User: My target is a winged helix-turn-helix domain-containing protein from Dokdonella, possibly just one domain of it.

Target sequence: MRSPITYLFDDFRLDRSARELRRDGVPVTVPTRVFDCLLYLIENRERAVGRDELVAALWGRVDVSDAQLGQIVLRARRAIGDDGNDQRYIRTMPKFGYRWLA

Starting nanobody: QVQLQESGGGLVQAGGSLRVSCAASGRISGFLATAWFRQAPGKEREFLAAMNWNDNTDYGDSVRGRFTISRDYAKNSVDLQLDGLRPEDTAVYYCAALVPPGDDRDVDGYNYWGQGTQVTVSS

Computed backbone of the complex, before any changes:
């Protein structure tokens, strides 16, 4: 049995073991790759995560377009009430990748 | 720097089982997978199994159903349970860690390697 790991930010709870995102205790449904995007950025929050690293973490391969990655990041932002203009939780690092700010 | 250390190899009769363990020491950052490979004399290294950062697993075709990869969080190790061993499984078993960019099935994608542990299966 694995120890539960839960990440808390604002009114969100992200549970690694249960693979669940909740807002105020209510599940927020996201696709697997979107969940992994959130989880990976949060678990590596001490640093920026490069584009190729994030692509490899999410797809297991590196032949993924910027548009494909951008769509996953867009969906991740929307799931937690973030957006590309305000970038409260997921910051775009131009020409490099992304970073978790919360 | 990261160091990987395999243990648990040895001599076993055909049909038997062994568990090999891969312990990591030092700082582990950016690792997307820990994998097991093996190499028999005169052959190329063969992918056996991988444990990804999100705990997904992948297996080589030759060992699917016989070998099981698992993570032990208390020991900070990635273990491979070897069941139904046959003489052709005789090889040095290597642990490796994948750092991007790389393919989790491709030996050339792995940047850190252990020294290997010998598994010998007698008939």
């Amino acid at each position: 049995m694995r120890s539960p790991i839960t990440y808390l930010f604002d009114d969100f709870r992200l549970d690694r073991s249960a693979r669940e995102l909740r807002r105020d205790g209510v599940p927020v449904t996201v696709p697997t790759r979107v969940f992994d995007c959130l989880l990976y950025l949060i678990e590596n929050r001490e640093r920026a995560v490069g584009r190729d690293e994030l692509v490899a973490a999410l797809w297991g391969r590196v032949d993924v377009s910027d548009a494909q990655l951008g769509q996953i990041v867009l969906r991740a932002r929307r799931a937690i009430g973030d957006d590309g203009n305000d970038q409260r939780y997921i910051r775009t690092m131009p020409k490099f990748g992304y970073r978790w700010l919360a | 720097q990261v160091q990987l250390q395999e243990s648990g190899g040895g001599l076993v009769q055909a049909g038997g089982s062994l568990r090999v363990s891969c312990a990591a020491s030092g700082r582990i950052s950016g690792f997307l997978a820990t994998a097991w490979f093996r190499q028999a004399p005169g052959k190329e290294r063969e992918f056996l199994a991988a444990m990804n950062w999100n705990d997904n697993t992948d297996y080589g075709d030759s060992v699917r159903g016989r070998f099981t990869i698992s993570r032990d969080y208390a020991k900070n190790s990635v273990d491979l349970q070897l069941d139904g061993l046959r003489p052709e499984d005789t090889a040095v078993y290597y642990c490796a860690a994948l750092v991007p960019p790389g393919d989790d099935r491709d030996v050339d994608g792995y940047n850190y390697w252990g020294q290997g542990t010998q598994v010998t299966v007698s008939s």

How does this design sit on the target?

Reply: Nothing here is measured: every structure and outcome is a computed prediction. Numbering runs sequentially along each chain, not by an antibody scheme.

The binder's Trp53, in CDR2, lies against the target's helical residues Asp36, Leu39, Tyr40 and Ala57, with hydrogen bonds to Arg16 and the Ala57 backbone. Beside it, Asn54 hydrogen-bonds to target Asp36, and Asp55 forms salt bridges with target Arg2 and Arg16. Leu32 in CDR1 rests on target Tyr40, Ala56 and Ala57, Pro100 in CDR3 on target Glu53, and framework Tyr73 on target Arg2.

User: Every replacement is in the binder, and each round is compared with the baseline, the best design so far. Do Asn52 to Arg, Pro101 to Lys and Arg105 to Leu make a better or worse predicted binder?

Reply: A better one, and it becomes the baseline. In CDR2, Arg52 now brushes target Ala56, Ala57 and Gly60. In CDR3, Leu105 gains a contact with target Asp52, while Lys101 gives up proline's light touch on target Val62. The added contact may help, but no single replacement can be credited.

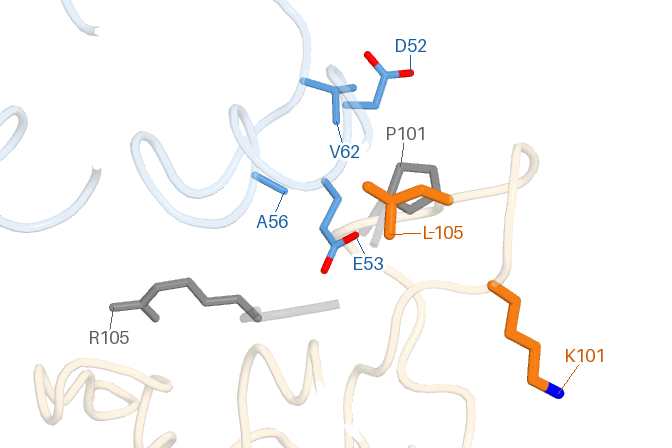
Arg105 to Leu and Pro101 to Lys near target Asp52 and Val62, with the old binder laid onto the new pose, old side chains gray, new ones orange and target residues blue. Each close-up shows one of several predicted models, with close polar atoms joined by dashes; only those that persist from model to model count as bonds in the text.

User: In which direction do Pro100 to Arg, Asp106 to Arg, Gly109 to Ser and Asn111 to Gln, all in CDR3, push predicted binding?

Reply: Upward, so all are kept. Arg100 still lies against target Glu53 and adds a salt bridge to it, despite the like charge of target Arg47 nearby. The other three make no lasting contact. Leu105 leaves target Asp52, but the binder's Asp58 and Asp104 form salt bridges with target Arg61, and Asp103 settles against it. Better charge pairing is a plausible reason.

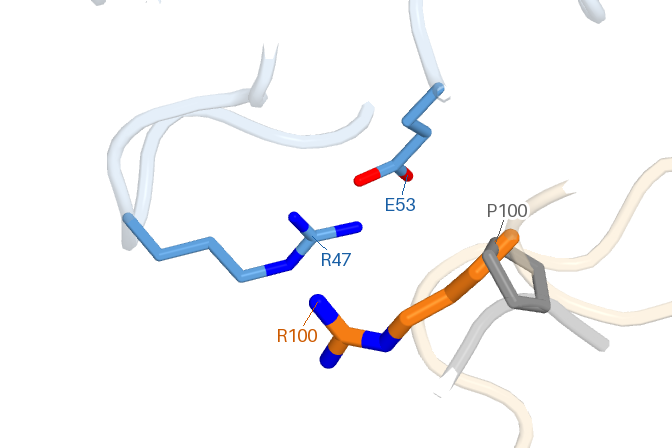
Pro100 to Arg, with target Arg47 and Glu53.

User: If you tried Arg100 to Lys and Asp104 to Trp, what would you anticipate?

Reply: A predicted decline, so the baseline stands. Lys100 keeps the charge but loses the salt bridge, only grazing target Asp52, Glu53 and Ala56. Trp104 swaps its salt bridge for packing against target Gly60 and Arg61. Hydrogen bonds from the binder's Ser29, Arg52 and Asn54 also go, so the cost may be spread across the interface.

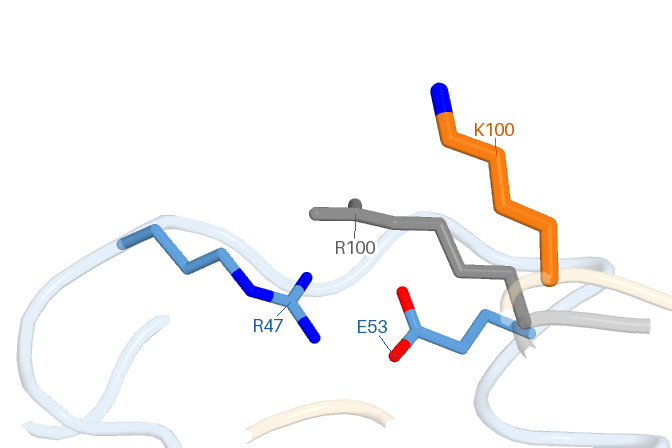
Arg100 to Lys, with target Arg47 and Glu53.

User: Would a variant with Arg100 to Tyr and Gly102 to Ser be expected to lose grip?

Reply: Yes, its predicted grip loosens sharply, and it is dropped. No reliable pose emerges. Tyrosine cannot form Arg100's salt bridge with target Glu53, and serine adds a side chain where CDR3 skims target Ala56 and Gly60. Either could be responsible.

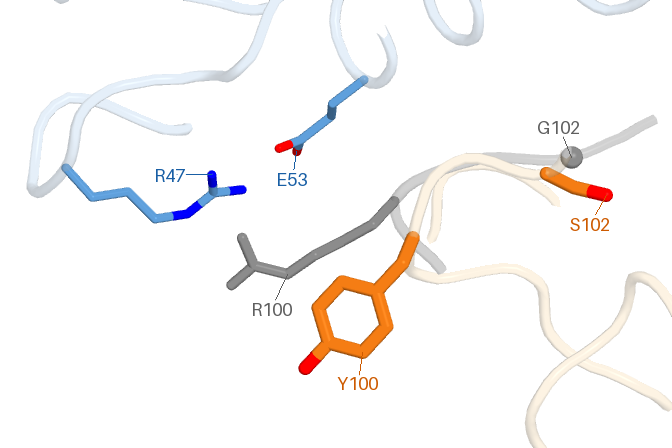
Arg100 to Tyr and Gly102 to Ser, laid onto the baseline pose, with target Arg47 and Glu53.

User: Does Gly30 to Thr, in CDR1, give a better or worse binder?

Reply: A worse one by prediction, so glycine stays. Gly30 lies lightly against target Tyr40, Asn44, Arg47 and Glu53, whereas threonine reaches only Asn44. The binder also loses hydrogen bonds from Ser29 to target Arg47 and from Arg52 to target Ala57, along with Tyr73's contact with target Met1. A branched side chain probably hinders the loop's close approach.

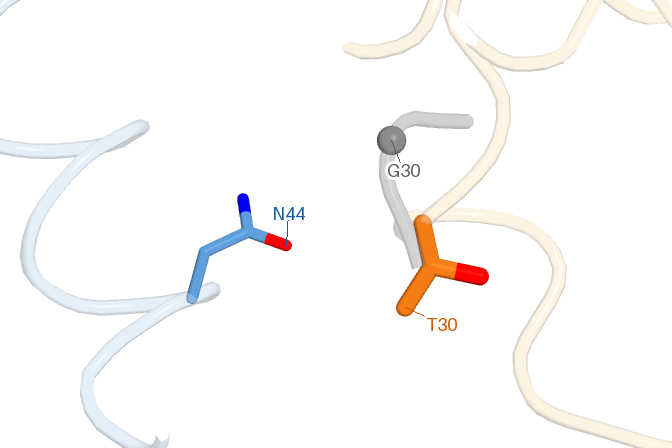
Gly30 to Thr beside target Asn44, with the old binder laid onto the new pose.

User: Which way do Phe31 to Gln and Leu32 to Tyr, in CDR1, move binding?

Reply: Steeply downward in the prediction, and neither is kept. The complex has no dependable pose. In the baseline, Phe31 grazes target Tyr40, and Leu32 sits on Tyr40 and Ala57. Larger, more polar tyrosine may fit that patch poorly, though losing Phe31 could matter too.

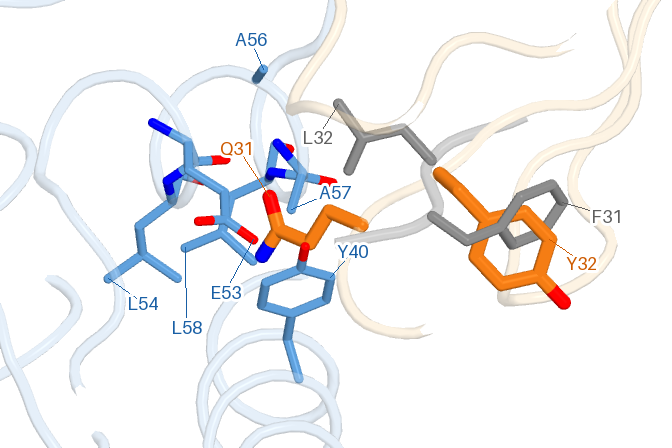
Leu32 to Tyr and Phe31 to Gln, laid onto the baseline pose, with target Tyr40, Ala56 and Ala57.

User: What would you anticipate from Gly30 to Tyr?

Reply: A large predicted decline, leaving the baseline unchanged. Tyrosine holds none of glycine's light contacts, and the neighbouring Ser29 again loses its hydrogen bond to target Arg47. Together with threonine, this suggests there is little room here.

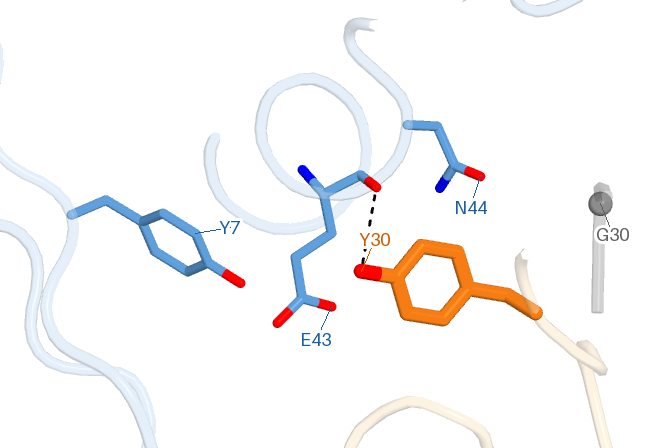
Gly30 to Tyr near target Tyr7, Glu43 and Asn44, with the old binder laid onto the new pose.

User: Would the Asp104 to Arg variant lose grip?

Reply: No, its predicted grip tightens, making it the new baseline. Aspartate's salt bridge with target Arg61 goes, as do hydrogen bonds from the binder's Ser29 and Arg52. Instead, Arg104 lies against target Gly60, and the two form a backbone-to-backbone hydrogen bond. That close fit to the target's loop apparently outweighs the losses.

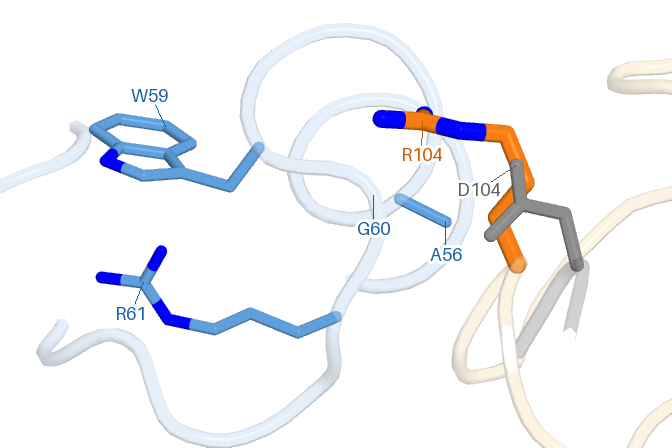
Asp104 to Arg, with target Ala56, Trp59, Gly60 and Arg61.

User: Do Leu32 to Ser, Asn54 to Lys and Gly102 to Gln make it better or worse?

Reply: Far worse, as modelled, and they are discarded. The binder cannot be placed with confidence. Serine removes much of Leu32's nonpolar surface, lysine replaces the amide bonded to target Asp36, and glutamine adds bulk near target Gly60. Their effects cannot be separated.

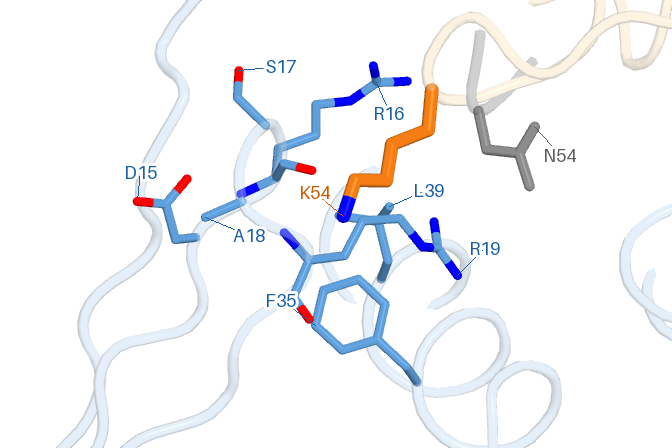
Asn54 to Lys, laid onto the baseline pose, with target Arg16, Arg19 and Leu39.

User: In which direction does Asp103 to Leu, in CDR3, push binding?

Reply: Sharply downward by prediction, so aspartate remains. This replacement alone leaves the pose uncertain. Asp103 rests against target Arg61, and leucine is similar in size but uncharged. That suggests a polar, negative group matters beside the arginine, even without a modelled salt bridge.

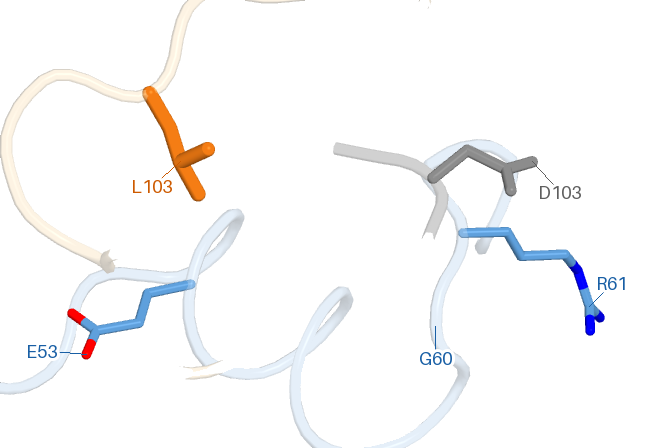
Asp103 to Leu, laid onto the baseline pose, with target Glu53, Gly60 and Arg61.

User: What would you expect from Ile28 to Thr in CDR1 with Val107 to Ala in CDR3?

Reply: A predicted improvement, and both join the baseline. Neither position touches the target steadily, before or after, and Arg100 even loses its packing and salt bridge with target Glu53. The contacts do not explain this gain.

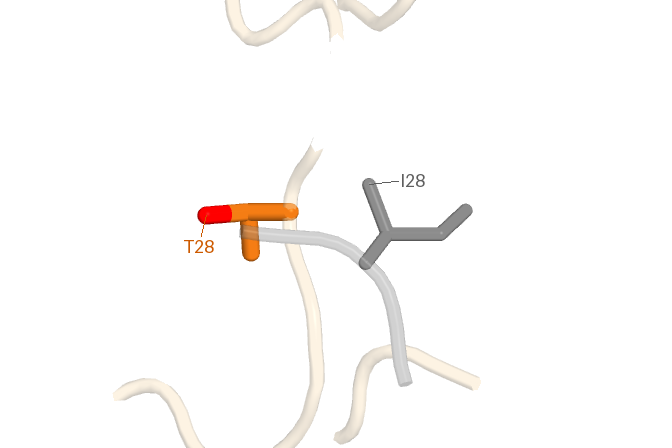
Ile28 to Thr, with no target residue close enough to draw.

User: Would Trp53 to Phe, Asp55 to Thr, Asp103 to Gly and Arg104 to Val loosen the grip?

Reply: Yes, greatly in the prediction, so none is kept. No trustworthy pose results. Phenylalanine is smaller than Trp53 and lacks its hydrogen-bonding ring nitrogen, and threonine cannot keep Asp55's salt bridge to target Arg16. The CDR3 replacements alter the residues resting on target Gly60 and Arg61, so blame cannot be assigned.

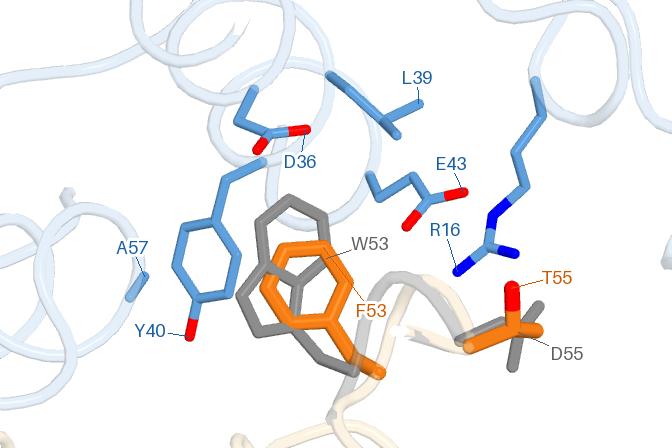
Trp53 to Phe and Asp55 to Thr, laid onto the baseline pose, with target Arg16, Asp36, Tyr40 and Ala57.

User: Does Gly102 to Arg alone make a better or worse binder?

Reply: A much worse one in the model, so glycine is retained. Gly102 skims target Ala56, Gly60, Arg61 and Val62, while arginine grazes only Arg61. The binder's Ser29 gains a hydrogen bond to target Glu46, but Arg104 loses its hold on Gly60. Glycine's small size or flexibility probably lets CDR3 follow this surface.

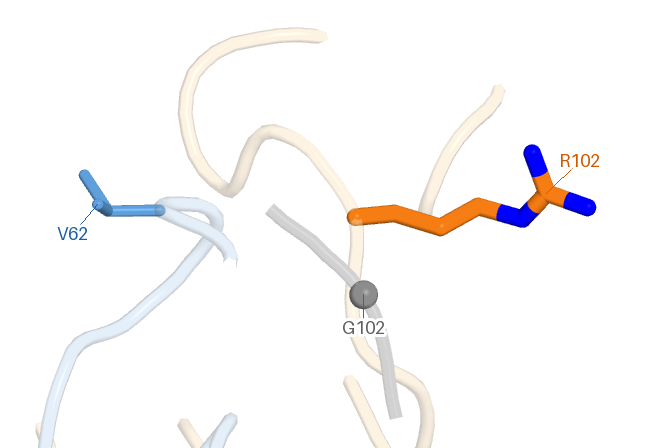
Gly102 to Arg, with target Val62.

User: Where do Gly30 to Ser, Asp55 to Tyr and Asp103 to Tyr take binding?

Reply: Far downward, as predicted, and the baseline holds. Tyr103 spreads across target Arg61, Val62 and Asp63, Tyr55 meets target Arg2, and the binder's Lys101 reaches target Asp52. However, the salt bridge to target Arg16 is gone, and Ser30 loses glycine's contacts. The extra packing apparently cannot compensate.

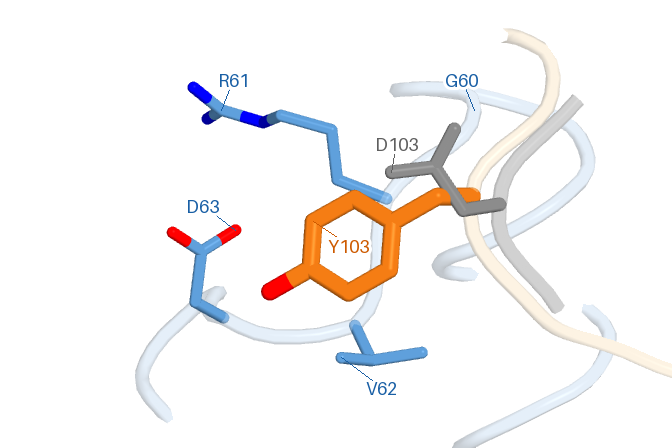
Asp103 to Tyr, with target Gly60, Arg61, Val62 and Asp63.

User: What would you anticipate from Arg100 to Lys, Lys101 to Pro, Arg104 to Lys and Ser109 to Ala?

Reply: A large predicted decline, so these are set aside. Pro101 presses on target Ala56 and Val62, where lysine only brushed Asp52 and Ala56, but Lys100, Lys104 and Ala109 make no stable contact. The hold on target Gly60 and Arg61 goes. In the framework, Tyr73 gains contacts with target Ile5 and Arg16, while Arg71 nears Arg16's like charge. Conserving charge does not seem enough to keep CDR3 seated.

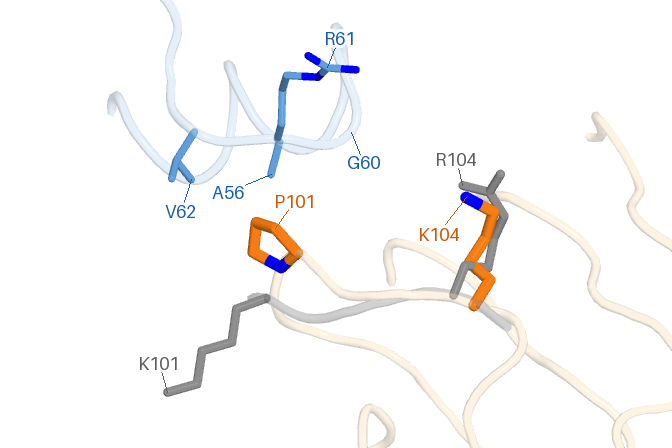
Lys101 to Pro and Arg104 to Lys near target Ala56, Gly60, Arg61 and Val62, with the old binder laid onto the new pose.

User: Would a variant with Trp53 to Arg, Gly102 to Gln and Arg104 to Ala lose grip?

Reply: Yes, its computed grip loosens greatly, and it is dropped. Its placement is uncertain. Arginine would put a positive charge on tryptophan's largely nonpolar patch, near target Arg16. Both CDR3 replacements could also disturb the fit against target Gly60.

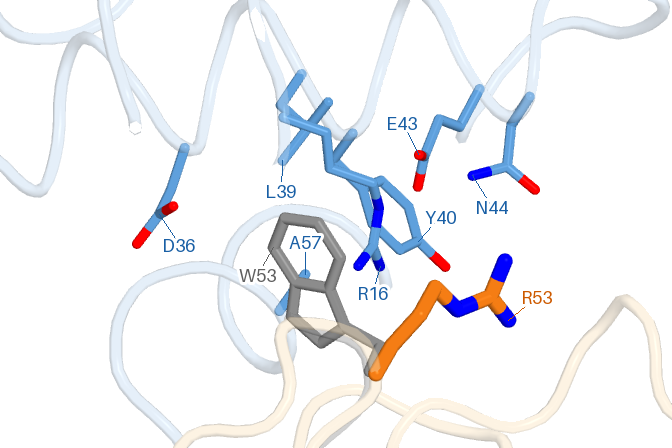
Trp53 to Arg, laid onto the baseline pose, with target Arg16, Asp36, Leu39, Tyr40 and Ala57.

User: Do Ala33 to Glu in CDR1, Arg100 to Pro and Ala107 to Tyr give a better or worse binder?

Reply: A far worse predicted binder, so the baseline stays. Positions 33 and 107 remain off the target, and Pro100 grazes target Tyr40 and Glu53. The pose shifts: Leu32 leaves target Ala56, Asp103 leaves target Arg61, and Arg104 loses its bond to target Gly60. Arg52 regains a bond to Ala56, but the binder's Arg27 takes Arg100's place as a like charge near target Arg47. Which replacement drives the shift is unclear.

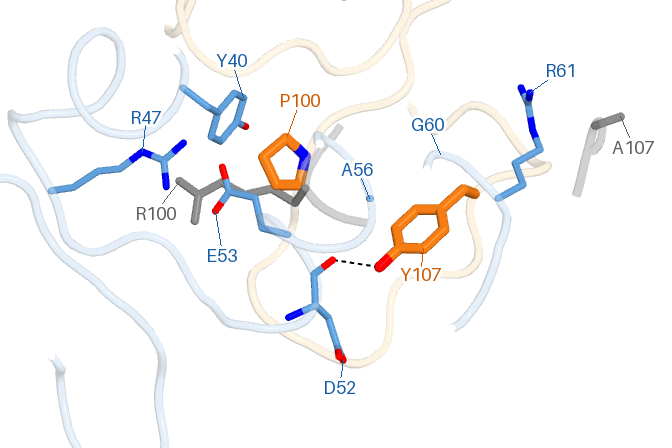
Arg100 to Pro and Ala107 to Tyr, with target Tyr40, Arg47, Glu53 and Arg61.

User: In which direction do Ser29 to Gly, Asp55 to Gln and Gly102 to Asp push binding?

Reply: Strongly downward in the prediction, and none carries forward. No convincing pose is found. Ser29 only brushes target Arg47, so likelier causes are losing Asp55's charge beside target Arg16 and crowding position 102, though neither is isolated.

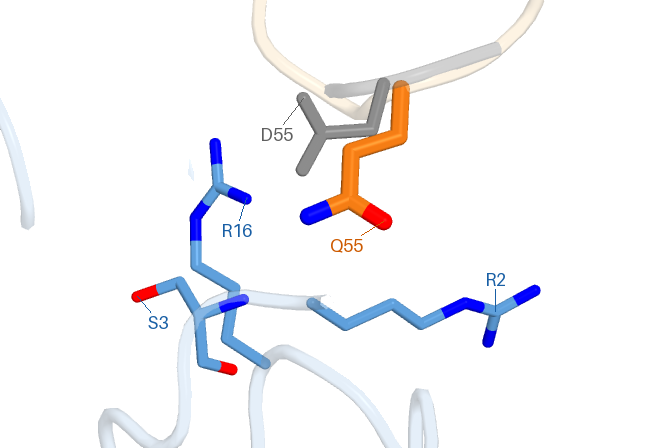
Asp55 to Gln, laid onto the baseline pose, with target Arg2, Ser3 and Arg16.

User: What would you expect from Gly30 to Tyr, Leu32 to Phe and Trp53 to Met?

Reply: A large predicted decline, with the baseline unchanged. Again the pose is unreliable. Tyr30 is already costly alone, so this says little about the bulkier Phe32 or flexible Met53, which replace residues resting on target Tyr40 and Ala57.

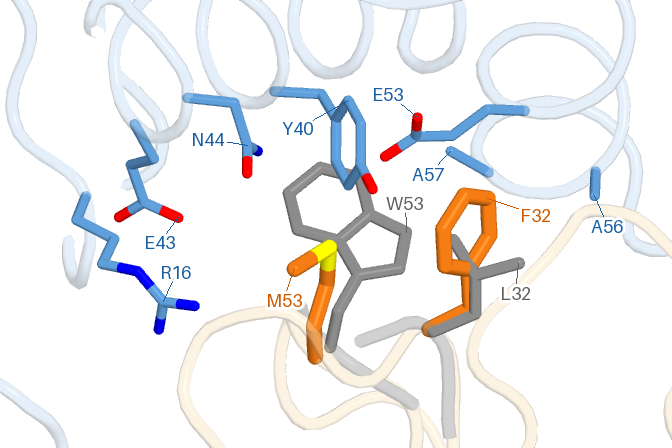
Trp53 to Met and Leu32 to Phe, laid onto the baseline pose, with target Arg16, Tyr40, Ala56 and Ala57.

User: Which design is best overall, and what does this target want?

Reply: The best is the baseline reached with Ile28 to Thr and Val107 to Ala. It is predicted to bind far better than the start, with a confidently modelled interface.

Final sequence: QVQLQESGGGLVQAGGSLRVSCAASGRTSGFLATAWFRQAPGKEREFLAAMRWNDNTDYGDSVRGRFTISRDYAKNSVDLQLDGLRPEDTAVYYCAALVRKGDRLRADSYQYWGQGTQVTVSS

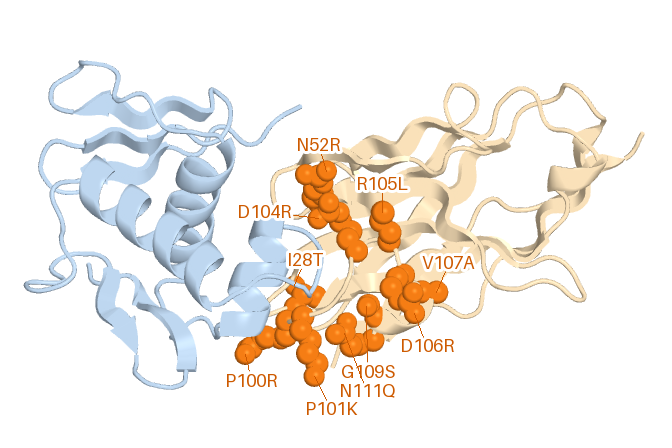
The whole final complex, with the target pale blue, the binder pale orange and side chains that differ from the start as orange spheres.

The predictions favor keeping the binder's Leu32 and Trp53 as nonpolar cover for the helical patch around target Tyr40 and Ala57. Beside them, Asn54 supplies a hydrogen bond to target Asp36, and Asp55 a negative charge for target Arg16, while Tyr73 rests on target Arg2. Those four loop residues are only ever replaced in combination, so their individual importance is inferred.

Single replacements give firmer support for glycine at 30 and 102, aspartate at 103 against target Arg61, and arginine at 104, whose backbone pairs with target Gly60. Arginine at 100 is also favored, although its salt bridge does not persist.

The predictions disfavor bulk at those glycines, hydrophobic side chains in place of the interface aspartates, and added packing that comes at the cost of CDR3's close fit to the target's loop.